The target was holo-[acyl-carrier-protein] synthase, a bacterial enzyme that attaches the phosphopantetheine arm to acyl carrier protein. The site of interest was a patch of helices and adjoining loops with both charged and hydrophobic side chains. The binder was a nanobody, with binding loops CDR1, CDR2 and CDR3.

Target sequence: MTNIGIDLVKISRIQHAVERWGDRFLKRVFSSQEIDYCYQKKGRAIYASLAARFAAKEAFIKAVSEHVQEPVSWKDCEIGILEGGKPTLLVSECFRKQLFDANLQVSLSHDGDYAIALVFLNIQSHK

Starting nanobody: QVQLQESGGGLVQAGGSLRLSCAASERSPLIFRVGWFRQAPGREREFLAQIRLITERTYYAESVKDRTTISRDNAKNTVYLEMNNLNADDTGIYFCAAATGGSGWRPSEYDYWGQGTQVTVSS

The predicted pose of the binder on its target:
């Protein structure tokens, strides 16, 4: 069984949220590792990186929501970075168990004032 | 614009402790990290410690890590540097600095600087 989630996010919307709500917004949406990674960058690149991760969390929610028993939050999915800079999905224990040995993949991109993320979910059927 | 002001410097006896404060003129969501530096006469500014304001992760220069603590008071928008077991080599001007991003510890990696506070360690 396969499913796809996609989400498009304005980078400026993320920037405005950070400017208005500061660390309260950041801690509600992102892990400490995600925040530290994004803030290694400078200027607008910080917000592009945050927006791409927000889009990925939204895309993840869309891809998995009909396959789990409770609402999915932004922190149930963390975007990690593999060697070479490739993004990967780290899923909370609760939902990882519900999705069984699902194959989850993510791709991120941004251009102009937009970030986009796609999440691919492949759940292997047992028998 | 963010302005930083150090306080708590002065004359300290060898073996004593210092506690410096770095107050920001306003809370800015753009400031990610605050560091402390010092400059002995005739020497370049030396990194001492850094705290990341949102995650509160800390980093210390190897030379001082055993006797130094950096901390933050969120309510007062203030960052503190505590250093124990002072000796004459600790004499100098102590600066706080702030950065909007990045991960480096060199002075050039920091965007805003305080005026500095003199610490003098006497024997």
């Amino acid at each position: 069984m396969t499913n796809i989630g996609i989400d498009l996010v304005k980078i400026s919307r993320i920037q405005h949220a950070v400017e208005r709500w500061g660390d309260r917004f950041l801690k509600r949406v992102f892990s400490s590792q995600e925040i530290d990674y994004c803030y290694q960058k400078k200027g607008r690149a910080i917000y592009a990186s945050l927006a791409a991760r927000f889009a990925a969390k939204e895309a993840f929610i869309k891809a998995v929501s009909e396959h789990v028993q409770e609402p999915v939050s932004w922190k149930d999915c963390e975007i990690g970075i593999l060697e070479g800079g490739k993004p990967t999905l780290l899923v909370s224990e609760c939902f990882r168990k519900q999705l069984f040995d699902a194959n989850l993949q993510v791709s991120l991109s941004h251009d102009g004032d937009y970030a986009i993320a796609l999440v691919f979910l492949n759940i292997q059927s047992h028998k | 614009q963010v302005q930083l002001q150090e306080s708590g410097g002065g004359l300290v006896q060898a073996g004593g402790s210092l506690r410096l404060s770095c107050a920001a003129s306003e809370r800015s969501p753009l400031i990610f990290r605050v560091g402390w530096f010092r400059q002995a006469p005739g020497r370049e500014r030396e990194f001492l410690a850094q705290i990341r304001l949102i995650t509160e992760r800390t980093y210390y220069a190897e030379s001082v890590k055993d006797r130094t603590t950096i901390s933050r008071d969120n309510a007062k928008n203030t960052v503190y540097l505590e250093m124990n077991n002072l000796n004459a080599d600790d004499t100098g001007i102590y600066f706080c600095a702030a950065a909007t991003g990045g991960s480096g510890w060199r002075p050039s990696e920091y965007d805003y600087w305080g005026q500095g506070t003199q610490v003098t360690v006497s024997s």

Numbering runs sequentially along each chain, with no antibody scheme. However plausible, all structures and outcomes here were computed, not measured.

## Round 1: R52K+I54L+G102L+D111F

The starting nanobody, the current lead by default, could not be placed reliably on the target, so its contacts were unknown. R52K+I54L+G102L+D111F made conservative swaps in CDR2 and added hydrophobic bulk to CDR3. For this variant, predicted affinity declined. Its placement was also uncertain, leaving the decline unexplained.

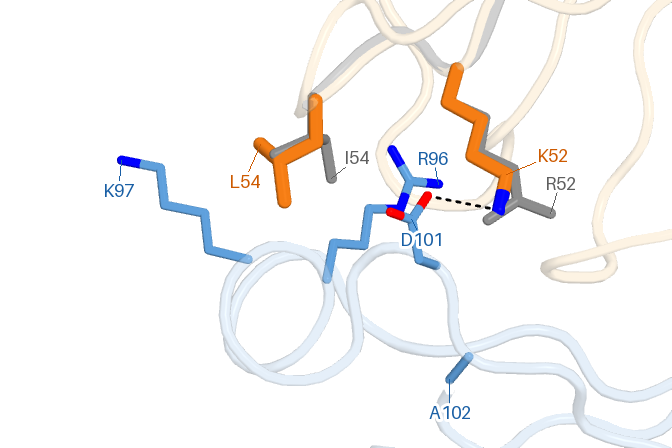
I54L and R52K near target R96, K97, D101 and A102, with the old binder laid onto the new pose, old side chains gray, new ones orange and target residues blue. Throughout, dashed lines are the polar contacts of just the one model drawn; the text goes by what most predictions agree on, which may be fewer bonds.

## Round 2: D111N

D111N replaced a CDR3 aspartate, which had no known partner, with its neutral amide. The variant was expected to bind less tightly than the current lead. No dependable binding mode emerged to show why.

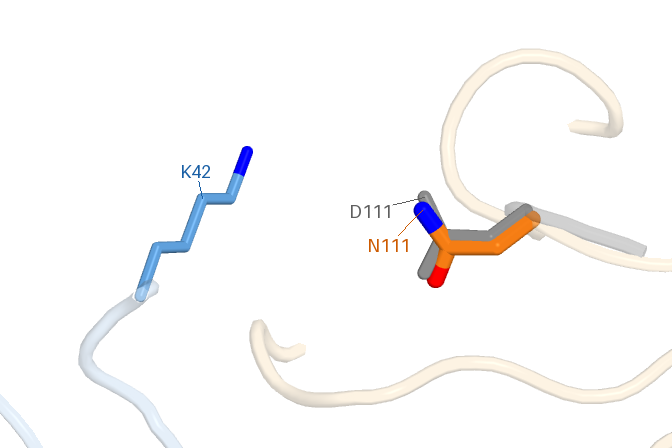
D111N beside target K42.

## Round 3: R57Y+T100E+G101Y+G102V

R57Y+T100E+G101Y+G102V removed a positive charge from CDR2 and gave CDR3 an acid and bulkier side chains. Modeling suggested looser binding than for the current lead. With neither complex well defined, no single mutation could be blamed.

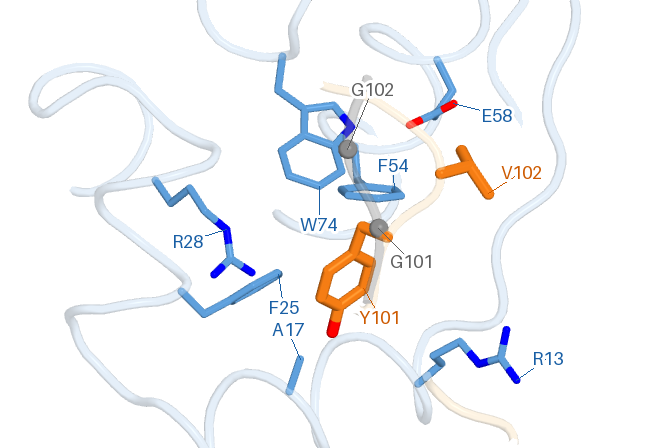
G101Y and G102V near target R13, F25, R28, F54 and W74, with the old binder laid onto the new pose.

## Round 4: D111Q

D111Q exchanged the CDR3 aspartate for a longer amide. Computed affinity fell below that of the starting design, still the current lead, and the pose remained unresolved. Both amides had fared worse, so the negative charge may have been useful, though no contact showed how.

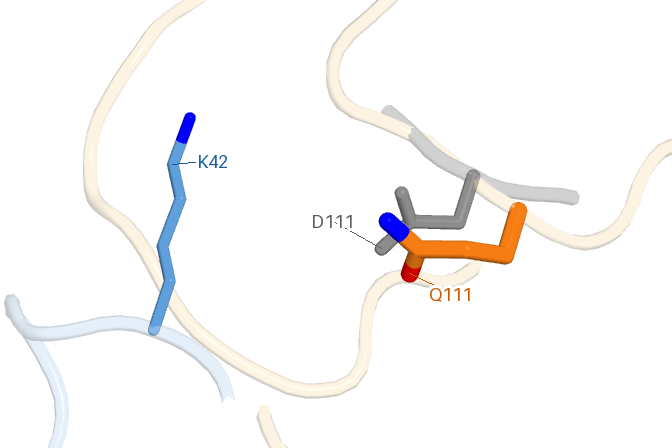
D111Q beside target K42.

## Round 5: F32Y

F32Y added a hydroxyl to a CDR1 phenylalanine whose contacts were unknown. The variant was predicted to bind far more tightly than the current lead, and replaced it.

A defined pose now appeared. Binder Y32 lay against target I35, D36 and Y39 and hydrogen-bonded to D36. Phenylalanine offers the same ring but cannot make that bond, so the hydroxyl probably helped anchor the nanobody on this helix.

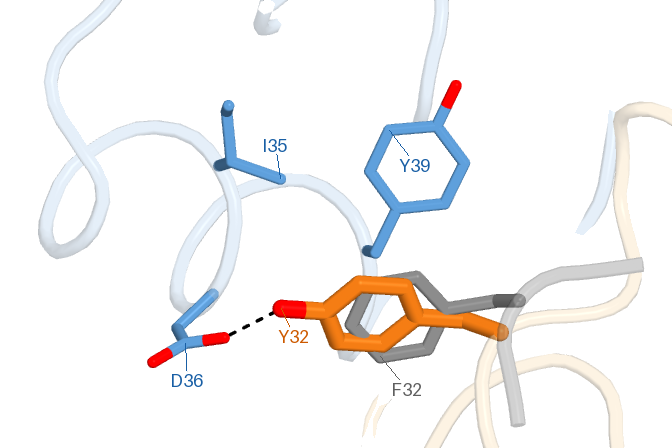
F32Y with target I35, D36 and Y39.

## Round 6: I54L

I54L altered a CDR2 isoleucine that nestled among target D23, L26, K27, I35 and Y39, its backbone hydrogen-bonded to K27. The model suggested that binding loosened greatly relative to the current lead. The variant had no reliable pose. Leucine matches isoleucine in size but branches differently, so shape seemed to matter here.

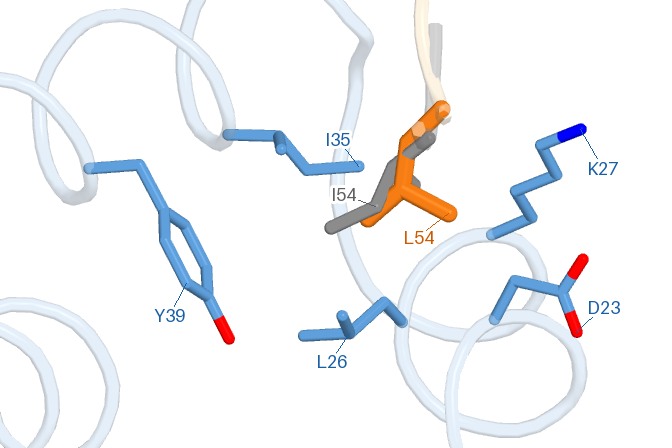
I54L among target D23, L26, K27, I35 and Y39.

## Round 7: L30Y

L30Y put an aromatic ring in CDR1, where leucine had touched target G43 and Y47. Predicted affinity dropped steeply against the current lead. The nanobody could no longer be placed with confidence, perhaps because the loop, as it then sat, did not accommodate tyrosine.

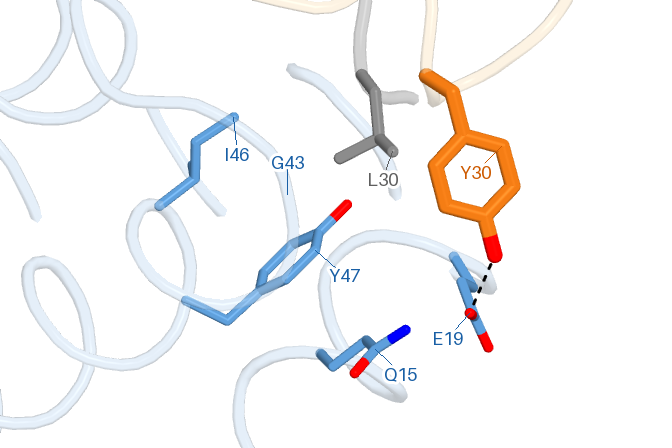
L30Y near target Q15, E19, G43, I46 and Y47.

## Round 8: R27P+I54F+T100N+G102L

R27P+I54F+T100N+G102L touched all three loops. Binder R27 had formed a salt bridge with target D23, and I54 had filled the patch around target L26 and I35. In CDR3, the backbones of T100 and G102 had hydrogen-bonded to target K42 and Q40, respectively.

The variant was expected to bind much less tightly than the current lead. Its pose was uncertain. Round 6 made I54F a plausible contributor, but the effects could not be separated.

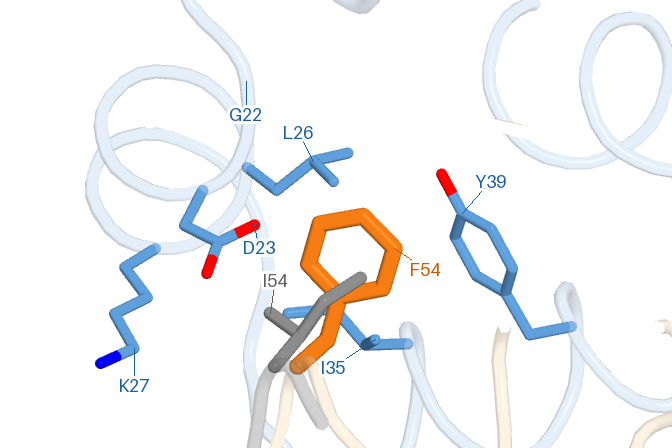
I54F among target D23, L26, K27, I35 and Y39, with the variant laid onto the earlier pose.

## Round 9: R52N

R52N removed a CDR2 arginine that had formed a salt bridge with target D36. Modeling pointed to far weaker binding than for the current lead, and gave no trustworthy pose. Short, neutral asparagine cannot supply that charge pair, which likely explained the loss.

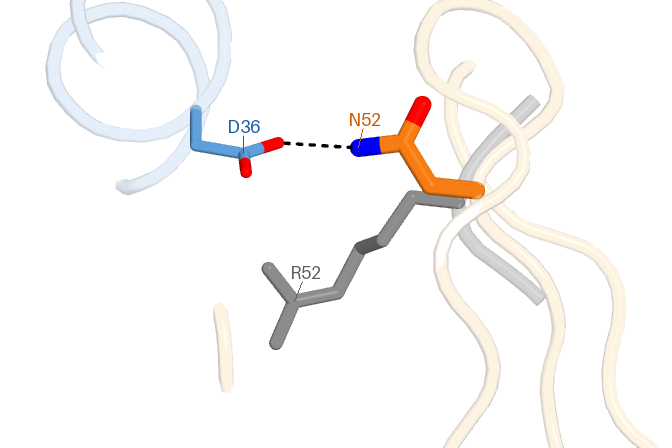
R52N beside target D36.

## Round 10: P29G+L30I+Y32L+R52S

P29G+L30I+Y32L+R52S changed CDR1 and CDR2. Binder P29 had only grazed target V18, E19, Y39 and Y47, L30 had met target G43 and Y47, and Y32 and R52 had both engaged target D36.

Computed affinity fell far below the current lead's. No clear pose remained. Losing both the hydroxyl and the charge directed at D36 was a likely cause, although neither was isolated here.

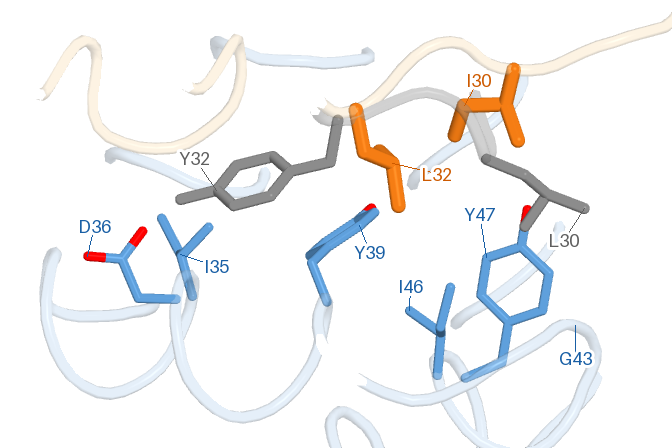
Y32L and L30I near target I35, D36, Y39, G43 and Y47, with the variant laid onto the earlier pose.

## Round 11: I54W

I54W placed the largest side chain where isoleucine had fitted against target L26, I35 and their neighbors. The variant was predicted to bind far more weakly than the current lead, and its placement was unreliable. Together with I54L, this suggested that hydrophobicity alone was not enough at this position.

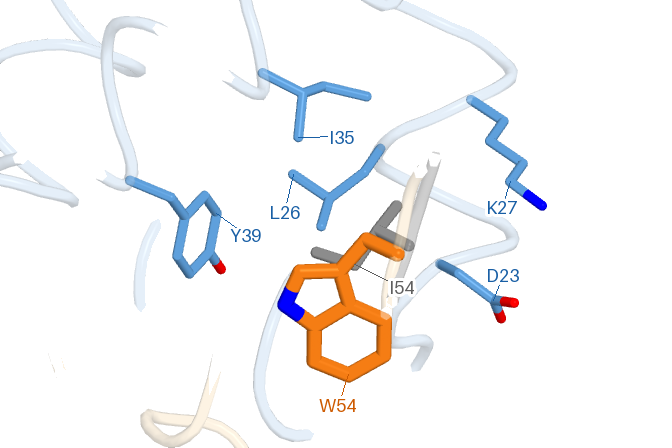
I54W among target D23, L26, K27, I35 and Y39.

## Round 12: S28T+L30Y+R57K+S103N

S28T+L30Y+R57K+S103N spanned all three loops. Binder S28 had lacked a steady partner, L30 had touched target G43 and Y47, R57 had leaned on target D36 and formed a salt bridge with it, and S103 had rested on target Q40. The modeled complex suggested tighter binding than for the current lead, so all four mutations were carried forward alongside F32Y.

The pose shifted. Binder Y30 now lay against target V18, G22, L26 and Y39 and hydrogen-bonded to D23. T28 met target E19, K57 kept the bridge to D36, and N103 only brushed Q40. The binder's G102 gained backbone hydrogen bonds with the backbone of target Y39 and K41. In exchange, binder R27 lost its bridge to D23, and Y32 lost its packing against I35 and D36 while keeping its hydrogen bond.

L30Y alone had fared badly, so its companions may have allowed a pose that suited tyrosine. No one mutation could take the credit.

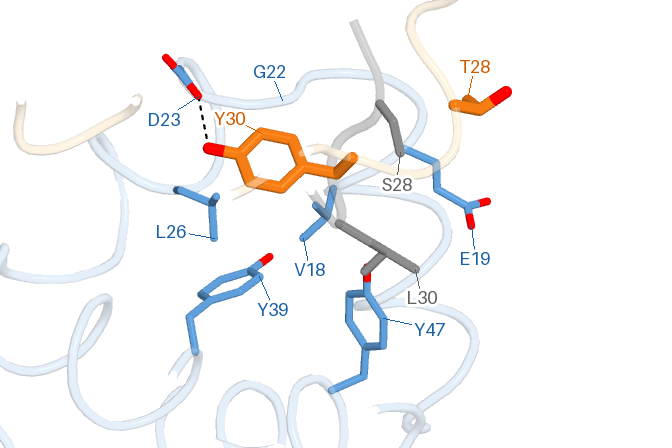
L30Y and S28T near target V18, E19, G22, D23, L26 and Y39, with the old binder laid onto the new pose.

## Round 13: Y30F+Y32W+T55R+G102P

Y30F+Y32W+T55R+G102P replaced the tyrosines bonded to target D23 and D36, a CDR2 threonine resting on target S32, and the glycine paired with the target's backbone. Predicted affinity declined sharply from that of the current lead. The pose became uncertain. Both hydroxyls were gone, and proline has no backbone NH to donate, so several lost hydrogen bonds may have contributed.

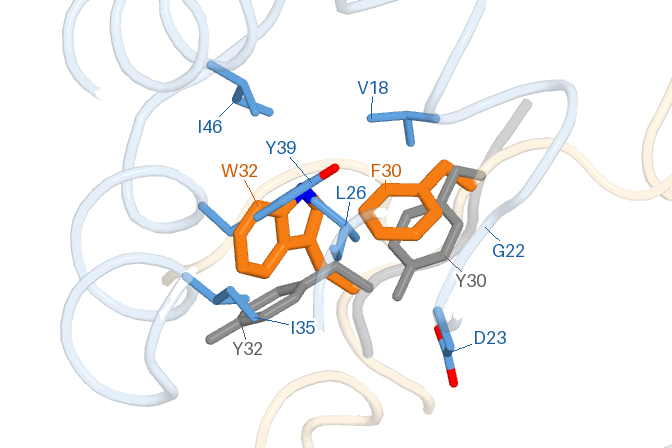
Y30F and Y32W near target V18, D23, L26, I35 and Y39, with the variant laid onto the earlier pose.

## Round 14: E56G

E56G removed a CDR2 side chain that made no lasting contact with the target. The variant was expected to bind far less tightly than the current lead.

Glycine made no lasting contact either. Binder T55 gained a hydrogen bond to target D36, while T28 lost touch with target E19. These changes hardly explained so large an effect, though glycine may have made CDR2 too flexible.

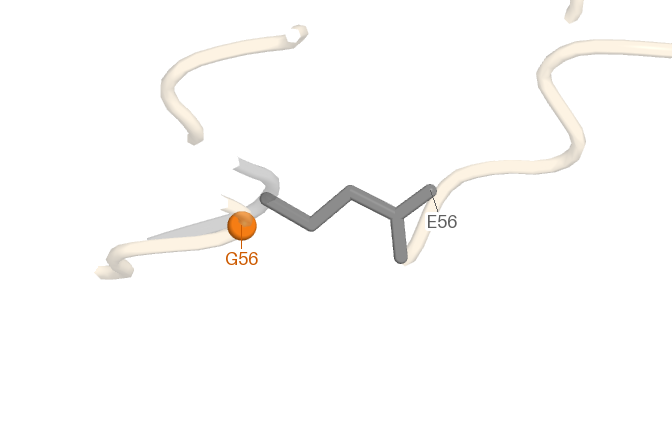
E56G, with no target residue close enough to be drawn.

## Round 15: T28S+Y30I+R52G+N103Y

T28S+Y30I+R52G+N103Y changed binder residues that had contacted target E19, the patch around D23, D36 and, lightly, Q40, respectively. The model indicated much looser binding than for the current lead, with no settled pose. Losing the R52 salt bridge, as in round 9, and the Y30 ring were both plausible causes.

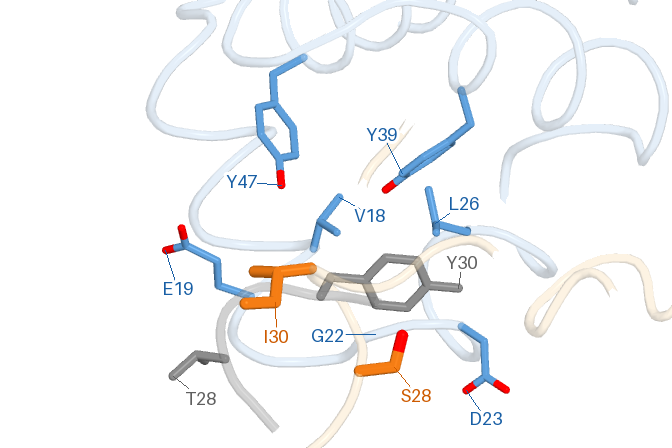
Y30I and T28S near target V18, E19, G22, D23, L26 and Y39.

## Round 16: G102M

G102M added a side chain to the CDR3 glycine whose backbone bonded to that of target Y39 and K41. Computed affinity dropped far below the current lead's, and the variant could not be placed reliably. Such a close approach probably depended on glycine's small size or unusual backbone freedom.

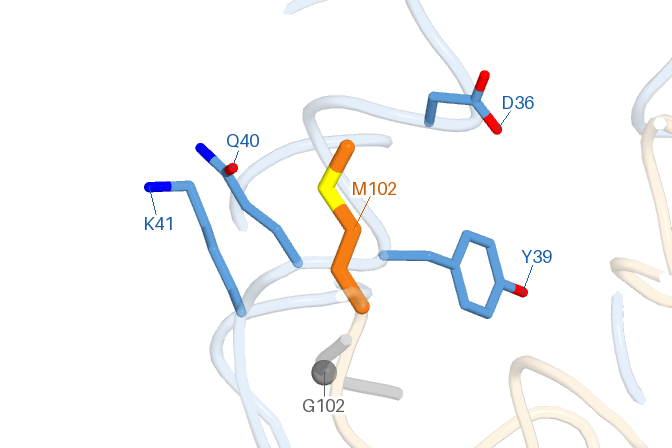
G102M near target D36, Y39, Q40 and K41.

## What this target wants

The best design came from round 12 and carried S28T+L30Y+F32Y+R57K+S103N. It was predicted to bind far better than the start, with moderate confidence in its interface.

Final nanobody: QVQLQESGGGLVQAGGSLRLSCAASERTPYIYRVGWFRQAPGREREFLAQIRLITEKTYYAESVKDRTTISRDNAKNTVYLEMNNLNADDTGIYFCAAATGGNGWRPSEYDYWGQGTQVTVSS

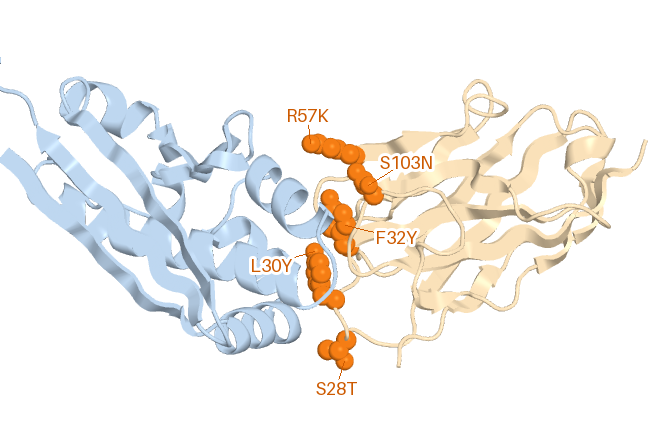
The whole final complex, with the target pale blue, the binder pale orange and side chains that differ from the start as orange spheres.

The predictions favored surrounding two target aspartates with positive charges and hydroxyls. Target D36 paired with binder R52, K57 and Y32, and target D23 with binder Y30 and framework R72. Packing came from Y30 and Y32 against target Y39 and from I54 against target L26 and I35, with binder T28 and T55 adding smaller contacts. Tyrosine at 30 was favored only together with the other round 12 mutations.

On the binder, the models therefore favored tyrosine at 32, arginine at 52, isoleucine at 54 and glycine at 102 for backbone pairing. They argued against neutralizing 52, reshaping or enlarging 54, adding bulk at 102, or replacing E56 with glycine, even though that glutamate had no steady partner on the target.